The target was tRNA pseudouridine synthase B from Bacteroidota.

Target sequence: MNFKTGEVLYFNKPLEWTSFNLVAKVRGALRKKLNVKKIKVGHAGTLDPLATGVMIICTGKATKRIEEFQYQTKEYIANIKLGATTPSYDLEHEIDATYPTSHLTKELVEKTLKSFIGEIQQIPPSFSACKIEGKRAYDLARKGEEVNLKPKLLVIDDIELLDCNLPDISIRVVCSKGTYIRALARDIGEALNSGAHLTGLIRIRVGNITLDDCMDPDNFYEWLDSQEIEEE

Starting nanobody, numbered sequentially rather than by an antibody scheme: QVQLVESGGGMVQPGGSLRLSCAASGFSFRYSQMSWVRRAPGKGPEWVSTISFGGRRRNYADSVKGRFTISRDNAKNTLYLQMNSLKPEDTALYYCAAEDIINNKKHWGQGTQVTVSS

Here is the predicted structure of the unmutated complex.
Amino acid sequence: MNFKTGEVLYFNKPLEWTSFNLVAKVRGALRKKLNVKKIKVGHAGTLDPLATGVMIICTGKATKRIEEFQYQTKEYIANIKLGATTPSYDLEHEIDATYPTSHLTKELVEKTLKSFIGEIQQIPPSFSACKIEGKRAYDLARKGEEVNLKPKLLVIDDIELLDCNLPDISIRVVCSKGTYIRALARDIGEALNSGAHLTGLIRIRVGNITLDDCMDPDNFYEWLDSQEIEEE
Amino acid sequence: QVQLVESGGGMVQPGGSLRLSCAASGFSFRYSQMSWVRRAPGKGPEWVSTISFGGRRRNYADSVKGRFTISRDNAKNTLYLQMNSLKPEDTALYYCAAEDIINNKKHWGQGTQVTVSS
Repeated sequence: MNFKTGEVLYFNKPLEWTSFNLVAKVRGALRKKLNVKKIKVGHAGTLDPLATGVMIICTGKATKRIEEFQYQTKEYIANIKLGATTPSYDLEHEIDATYPTSHLTKELVEKTLKSFIGEIQQIPPSFSACKIEGKRAYDLARKGEEVNLKPKLLVIDDIELLDCNLPDISIRVVCSKGTYIRALARDIGEALNSGAHLTGLIRIRVGNITLDDCMDPDNFYEWLDSQEIEEE
Repeated sequence: QVQLVESGGGMVQPGGSLRLSCAASGFSFRYSQMSWVRRAPGKGPEWVSTISFGGRRRNYADSVKGRFTISRDNAKNTLYLQMNSLKPEDTALYYCAAEDIINNKKHWGQGTQVTVSS
């Protein structure tokens, strides 16, 4: 292994960690193991703190490949509660409205999910990393400022209903770069003449990299000690 | 309704082989980490082996490494344990266990008896 010339590492990001927390752990461990003051470490696609799953970490010169991974197709498992929304469309905020659910059936949900396959126009959520006039929408929303987001063209390659215990569902989604699953949950809820928000989110694949390829960050130090290091 | 049903146990002489199966239904098998756990007479549970939901990561207890092979067929919702070079110490009730990554729920089977004796 040569972390300065570059390595690509695959982690399963834990719940409630930021993407930065994971990068900082990897960088700190490499600095200590290699006995160096500085090493480049970056990630190839943000996950929300309440999401888990595949996080690609690049070291050294491999950080130049970050954009390559960001353009890969993503695959997610999303747990969704129908009949209620939160401001962020996840559990970062409390429920702000409720909606009817008595009309919901498994068949209606499956039919509605299929209508999202293909090219869609999606308005990003107000709590997002997208930029408005040079400012991130997340920063504006946290300050309580008005956020006006424009639709983005996205591709949903596939959606599969994995579990249906109404008003709770779990879905598998295969999608392009820039797809916000929180916004997809919102849009599904609206298409069902109801509301929705995420109760869980797992990124299970980035391109050809799956959770099976990922290590737990808690095992990183032990894994690193077992590697043959070419650094001086 | 969640079910894990083990089969393939029985009586075998030392040095013999058995293949255990575990048929799963009522939960998302393909998104579950699967394990084999055994309970020998008069002893507590002992972890035997674990396989990731995609099947590429497989871990074994030291006592069975090189003799047992865990595998899965996600199309058939079935978990397997190939047991070779069986020893009397392998005599136990063998349980199938699942941990669903979607909900973190755990599920257990009722077990299948393996008896290794001359």

All structures and effects of mutations described here came from computational predictions, not measurements.

The first candidate was R30T+Y31R+R56P. In the starting nanobody, which served as the reference, R30 formed a salt bridge with target E160, Y31 lay against target I77, L162 and I204, and R56 engaged target T210, D212 and D213. Predicted affinity fell sharply, and the binder could not be placed reliably. Removing two salt bridges and an aromatic contact together was probably too costly.

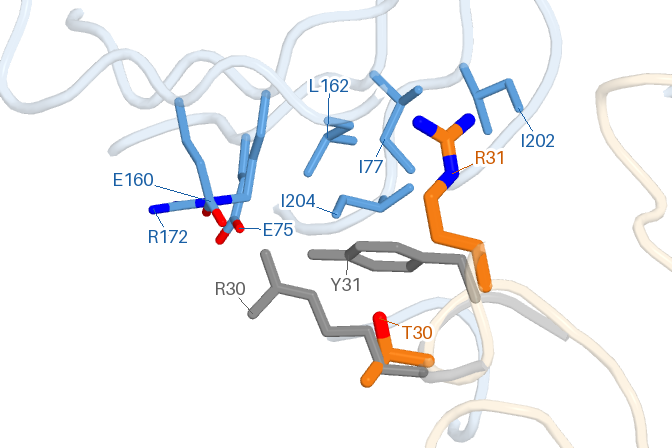
Y31R and R30T are overlaid on the earlier pose near target I77, E160 and R172, with old side chains gray, new ones orange and target residues blue. Only one of the repeated predictions is pictured each time, with dashes for its possible hydrogen bonds; a bond that most other predictions lack is treated as absent in the text.

R56K changed only the arginine that hydrogen-bonded to target T210 and D212 and paired with D213. It was predicted to boost binding and became the reference. Lysine kept the D212 contacts and the salt bridge but lost the T210 bond. Its positive charge suited these aspartates, though the contacts did not explain its advantage over arginine.

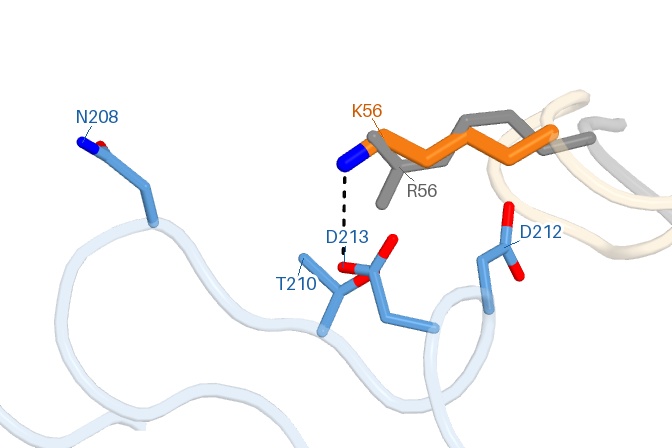
R56K is shown with target T210, D212 and D213.

Y31E+F53D+R57L replaced the tyrosine on the target's I77 patch, a phenylalanine against target L211, and an arginine touching target D212 and the C214 backbone. This was a far poorer predicted binder, with no dependable pose. Carboxylates are costly to strip of water, so two facing hydrophobic surfaces were a plausible cause.

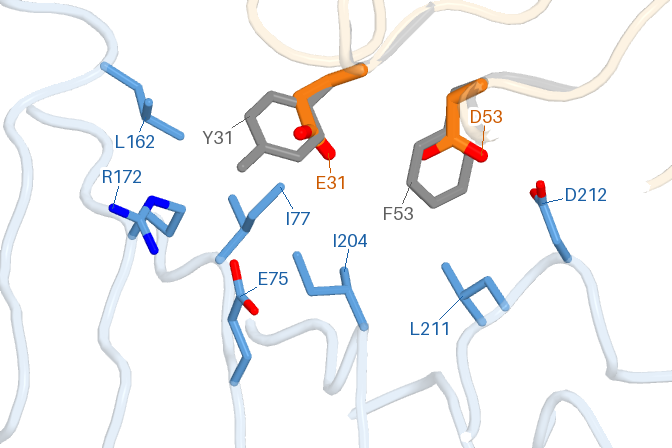
Y31E and F53D are overlaid on the earlier pose near target I77, I204 and L211.

Y31E+S52D+R57I altered the same tyrosine and arginine, along with a serine hydrogen-bonded to target D212. Predicted affinity fell steeply, and the arrangement of the complex became uncertain. Besides the loss of the ring, an aspartate at binder position 52 may have repelled D212.

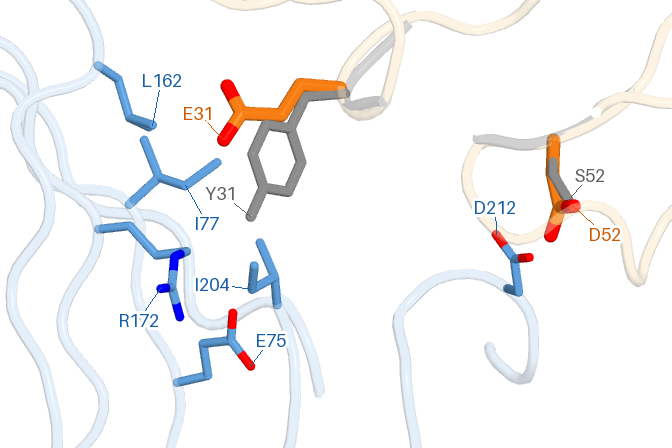
Y31E and S52D are overlaid on the earlier pose near target I77 and D212.

R30Q+Y31L+K56T exchanged the partners of target E160 and D213, plus the tyrosine on the hydrophobic patch. The set was predicted to diminish binding greatly, leaving no reliable contacts to inspect. Neutral side chains could not preserve the salt bridges, and leucine may have been an inadequate substitute for a broad ring.

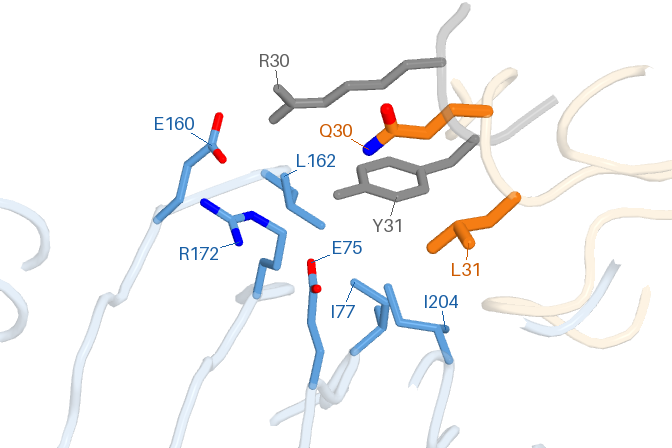
Y31L and R30Q are shown with target I77, E160 and L162.

In Q33D+G54D+K56R, the original glutamine had no consistent target contact, the glycine bonded through its backbone to target D212, and the lysine paired with target D213. Predicted affinity fell a long way, and no convincing complex emerged. Arginine at 56 had been workable before, so suspicion rested on the added acids, especially the one beside D212.

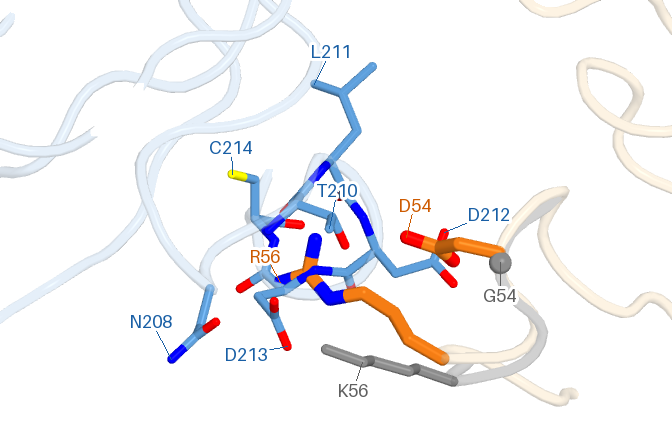
K56R and G54D are overlaid on the earlier pose near target T210, D212 and D213.

S52H+K56R+I101V involved the serine bonded to target D212, the lysine paired with D213, and an isoleucine resting on target I77. It was a much poorer predicted binder whose placement was unresolved. Histidine might have crowded the binder loop around D212, although its effect was not isolated.

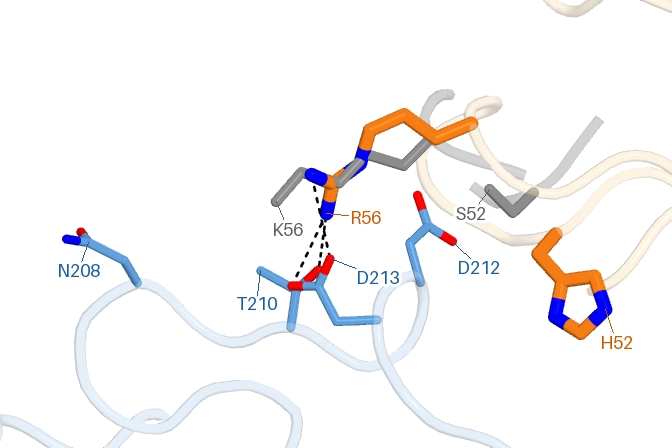
K56R and S52H are shown with target D212 and D213.

S52G+G54A+I102V changed two residues hydrogen-bonded to target D212 and an isoleucine that touched target I77 and L162 while its backbone bonded to N79. Predicted affinity rose, making this the reference. A54 and V102 preserved the earlier contacts, G52 only grazed D212, and binder F53 gained a backbone hydrogen bond to that aspartate. The loop may have settled more closely around D212, but no single mutation could be credited.

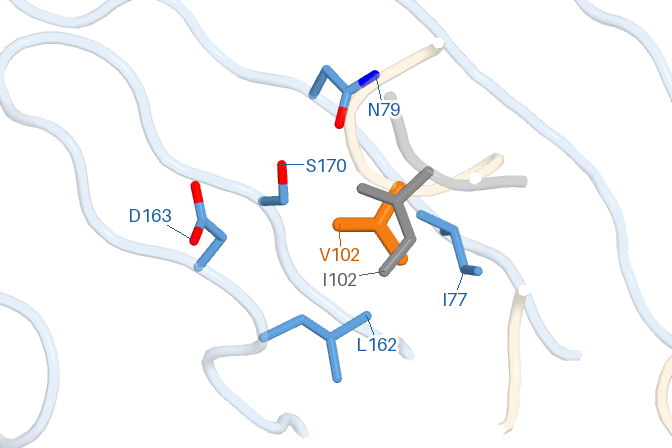
I102V is shown with target I77, N79 and L162.

Next came S28T+F53H+N103L. S28 had no stable partner, F53 contacted target L211 and D212, and N103 brushed target D163. Predicted binding was essentially unchanged, so the reference stayed. H53 retained the phenylalanine's contacts, L103 rested against D163, and T28 skimmed target L162. Binder Y31 and K56 also gained hydrogen bonds to target E75 and the N208 backbone, respectively. Extra contacts evidently did not guarantee a gain.

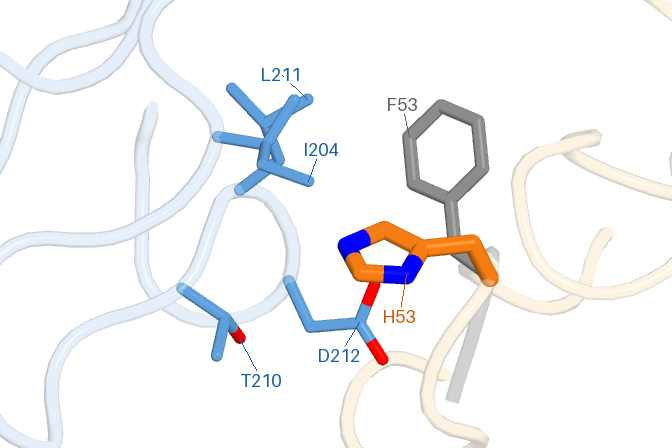
F53H is shown with target I204, L211 and D212.

F53H+I101L+N103L combined two of those mutations with a change to the isoleucine lying on target I77 and I202. This was a better predicted binder and became the reference. H53 now leaned on target I204, L103 met D163, and L101 only lightly touched target I202, I204 and L211. Binder Y31 gained hydrogen bonds to target E75 and R172, while binder A54 reached T210. Comparison with the preceding candidate pointed to I101L, perhaps by letting its neighbors settle, although S28T was also absent.

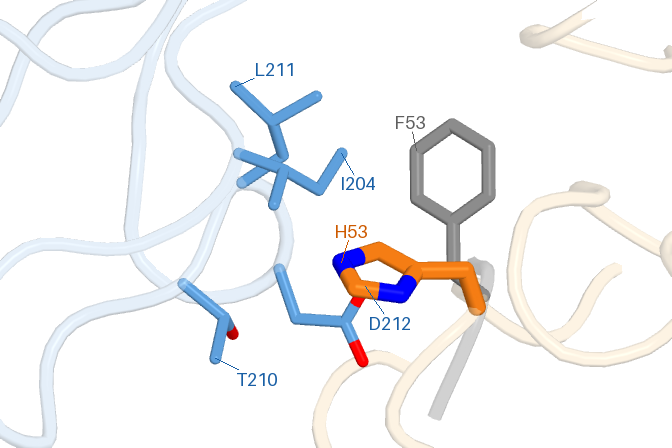
F53H is shown among target I204, T210, L211 and D212.

Y31M altered only the tyrosine, which by now hydrogen-bonded to target E75 and R172 and packed against I77, L162, R172 and I204. Predicted affinity fell sharply. Methionine kept some packing but lost L162 and both hydrogen bonds, and binder H53 and R57 also lost contacts. Hydrophobicity alone seemed insufficient at a site that could use both a ring and a hydroxyl.

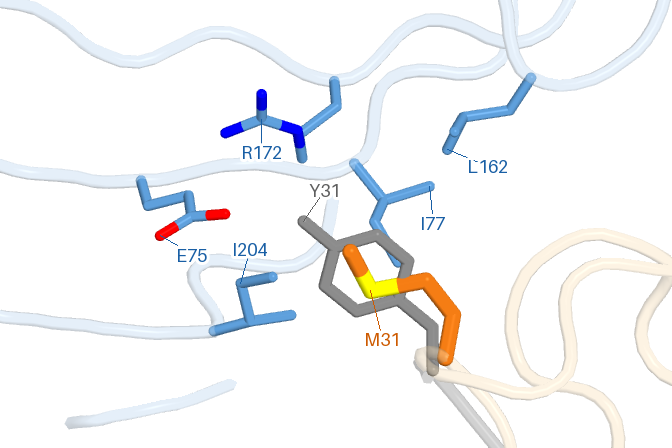
Y31M is shown with target E75, I77, L162 and R172.

Y31R+V102W+L103Y replaced that tyrosine, the valine against target I77 and L162, and the leucine against target D163. It was predicted to diminish binding severely and yielded no trustworthy pose. The new arginine may have been repelled by target R172, and tryptophan may have overfilled a site that accepted valine or isoleucine.

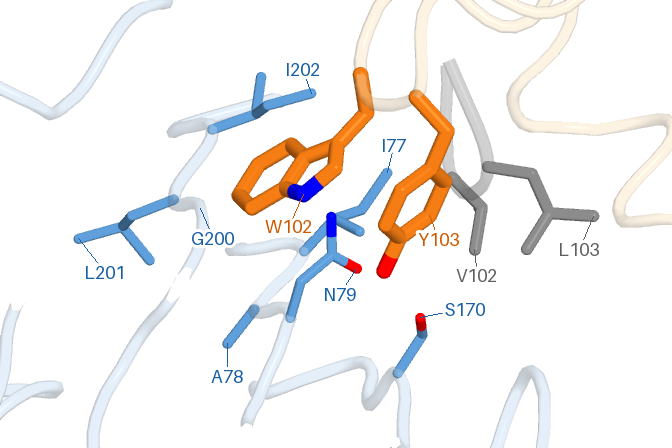
V102W and L103Y are overlaid on the earlier pose near target I77, N79 and I202.

R30Y+Y31S+G52K changed the partner of target E160, the same tyrosine, and the glycine just touching target D212. It was a far poorer predicted binder, with no settled position on the target. Likely costs included the missing salt bridge, a serine too small to cover the hydrophobic patch, and a long lysine in a tight loop.

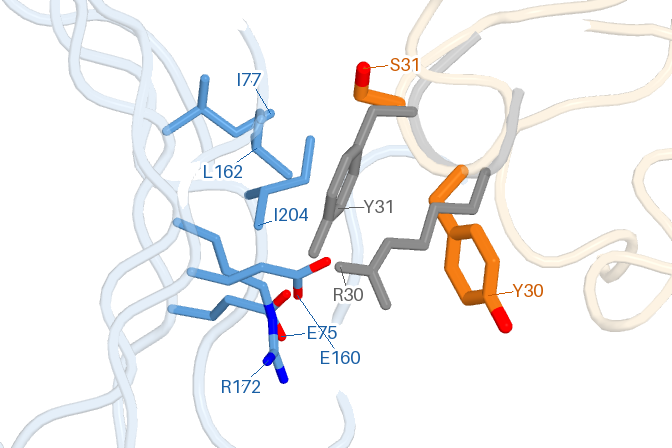
Y31S and R30Y are overlaid on the earlier pose near target I77, E160 and R172.

K56N exchanged the lysine that paired with target D213, contacted D212 and bonded to the N208 backbone. Predicted affinity fell greatly. Asparagine held on to D212 but lost the other two interactions, and binder H53, A54 and R57 each lost a contact. Since both lysine and arginine had reached D213, the position appeared to need length and positive charge.

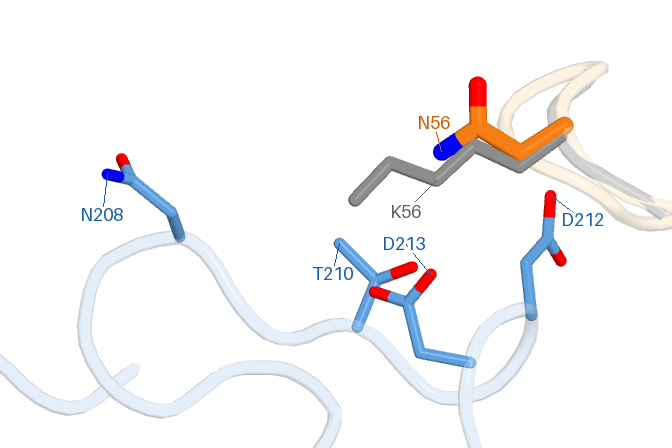
K56N is shown with target N208, D212 and D213.

In S28T+Q33I+R57K, the original serine grazed target L162, the glutamine had no regular partner, and the arginine lay against target D212 and bonded to the L211 and D212 backbones. The combination was predicted to boost binding and became the reference. T28 remained peripheral, and I33 made no lasting contact. K57 stayed against D212 with a backbone hydrogen bond but lost L211, while binder H53 gained packing on target T210. These modest shifts did not clearly explain the gain.

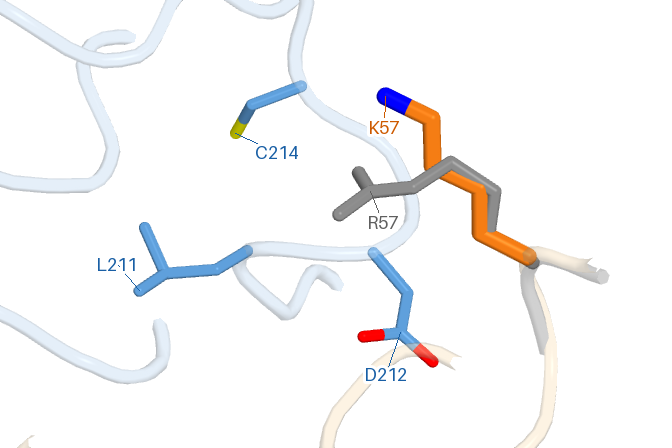
R57K is shown with target L211, D212 and C214.

G55K+L101F+L103Y replaced a glycine whose backbone bonded to target D212, a leucine skimming target I202, I204 and L211, and the leucine on target D163. Predicted affinity fell steeply. K55 kept the backbone bond, F101 packed against target I77 and L211, and Y103 added a hydrogen bond to D163. However, binder H53 lost its packing on target I204 and T210, suggesting that the larger side chains displaced a useful part of the interface.

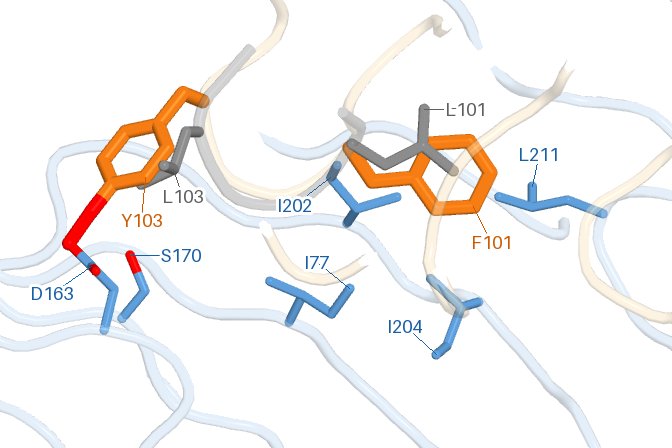
L101F and L103Y are shown with target I77, D163 and L211.

The best design was therefore the reference established by S28T+Q33I+R57K. It carried S28T+Q33I+S52G+F53H+G54A+R56K+R57K+I101L+I102V+N103L and was a far better predicted binder than the starting nanobody.

Final sequence: QVQLVESGGGMVQPGGSLRLSCAASGFTFRYSIMSWVRRAPGKGPEWVSTIGHAGKKRNYADSVKGRFTISRDNAKNTLYLQMNSLKPEDTALYYCAAEDLVLNKKHWGQGTQVTVSS

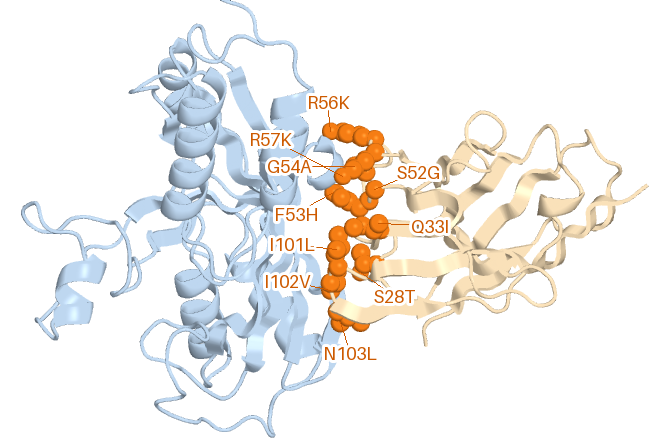
The final complex is shown with the target pale blue, the binder pale orange and side chains that differ from the start as orange spheres.

Overall, the predictions favored a binder with two main anchors. One was Y31 in CDR1, whose ring covered target I77, L162 and I204 while it hydrogen-bonded to E75 and R172. The other was CDR2, where binder residues 53 to 57 made backbone hydrogen bonds with target D212 and K56 paired with target D213. Single mutations supported tyrosine over methionine at 31, and lysine over arginine or asparagine at 56.

The remaining preferences came from combined mutations and were less certain. They included arginine at binder position 30 facing target E160, small residues at 52, 54 and 55, a ring at 53, and moderate aliphatic side chains at 101 to 103. The predictions argued against replacing Y31, removing the charge at 56, placing acids beside target D212 or the hydrophobic patch, and adding bulk to the small CDR2 positions or CDR3, even where that bulk created new contacts.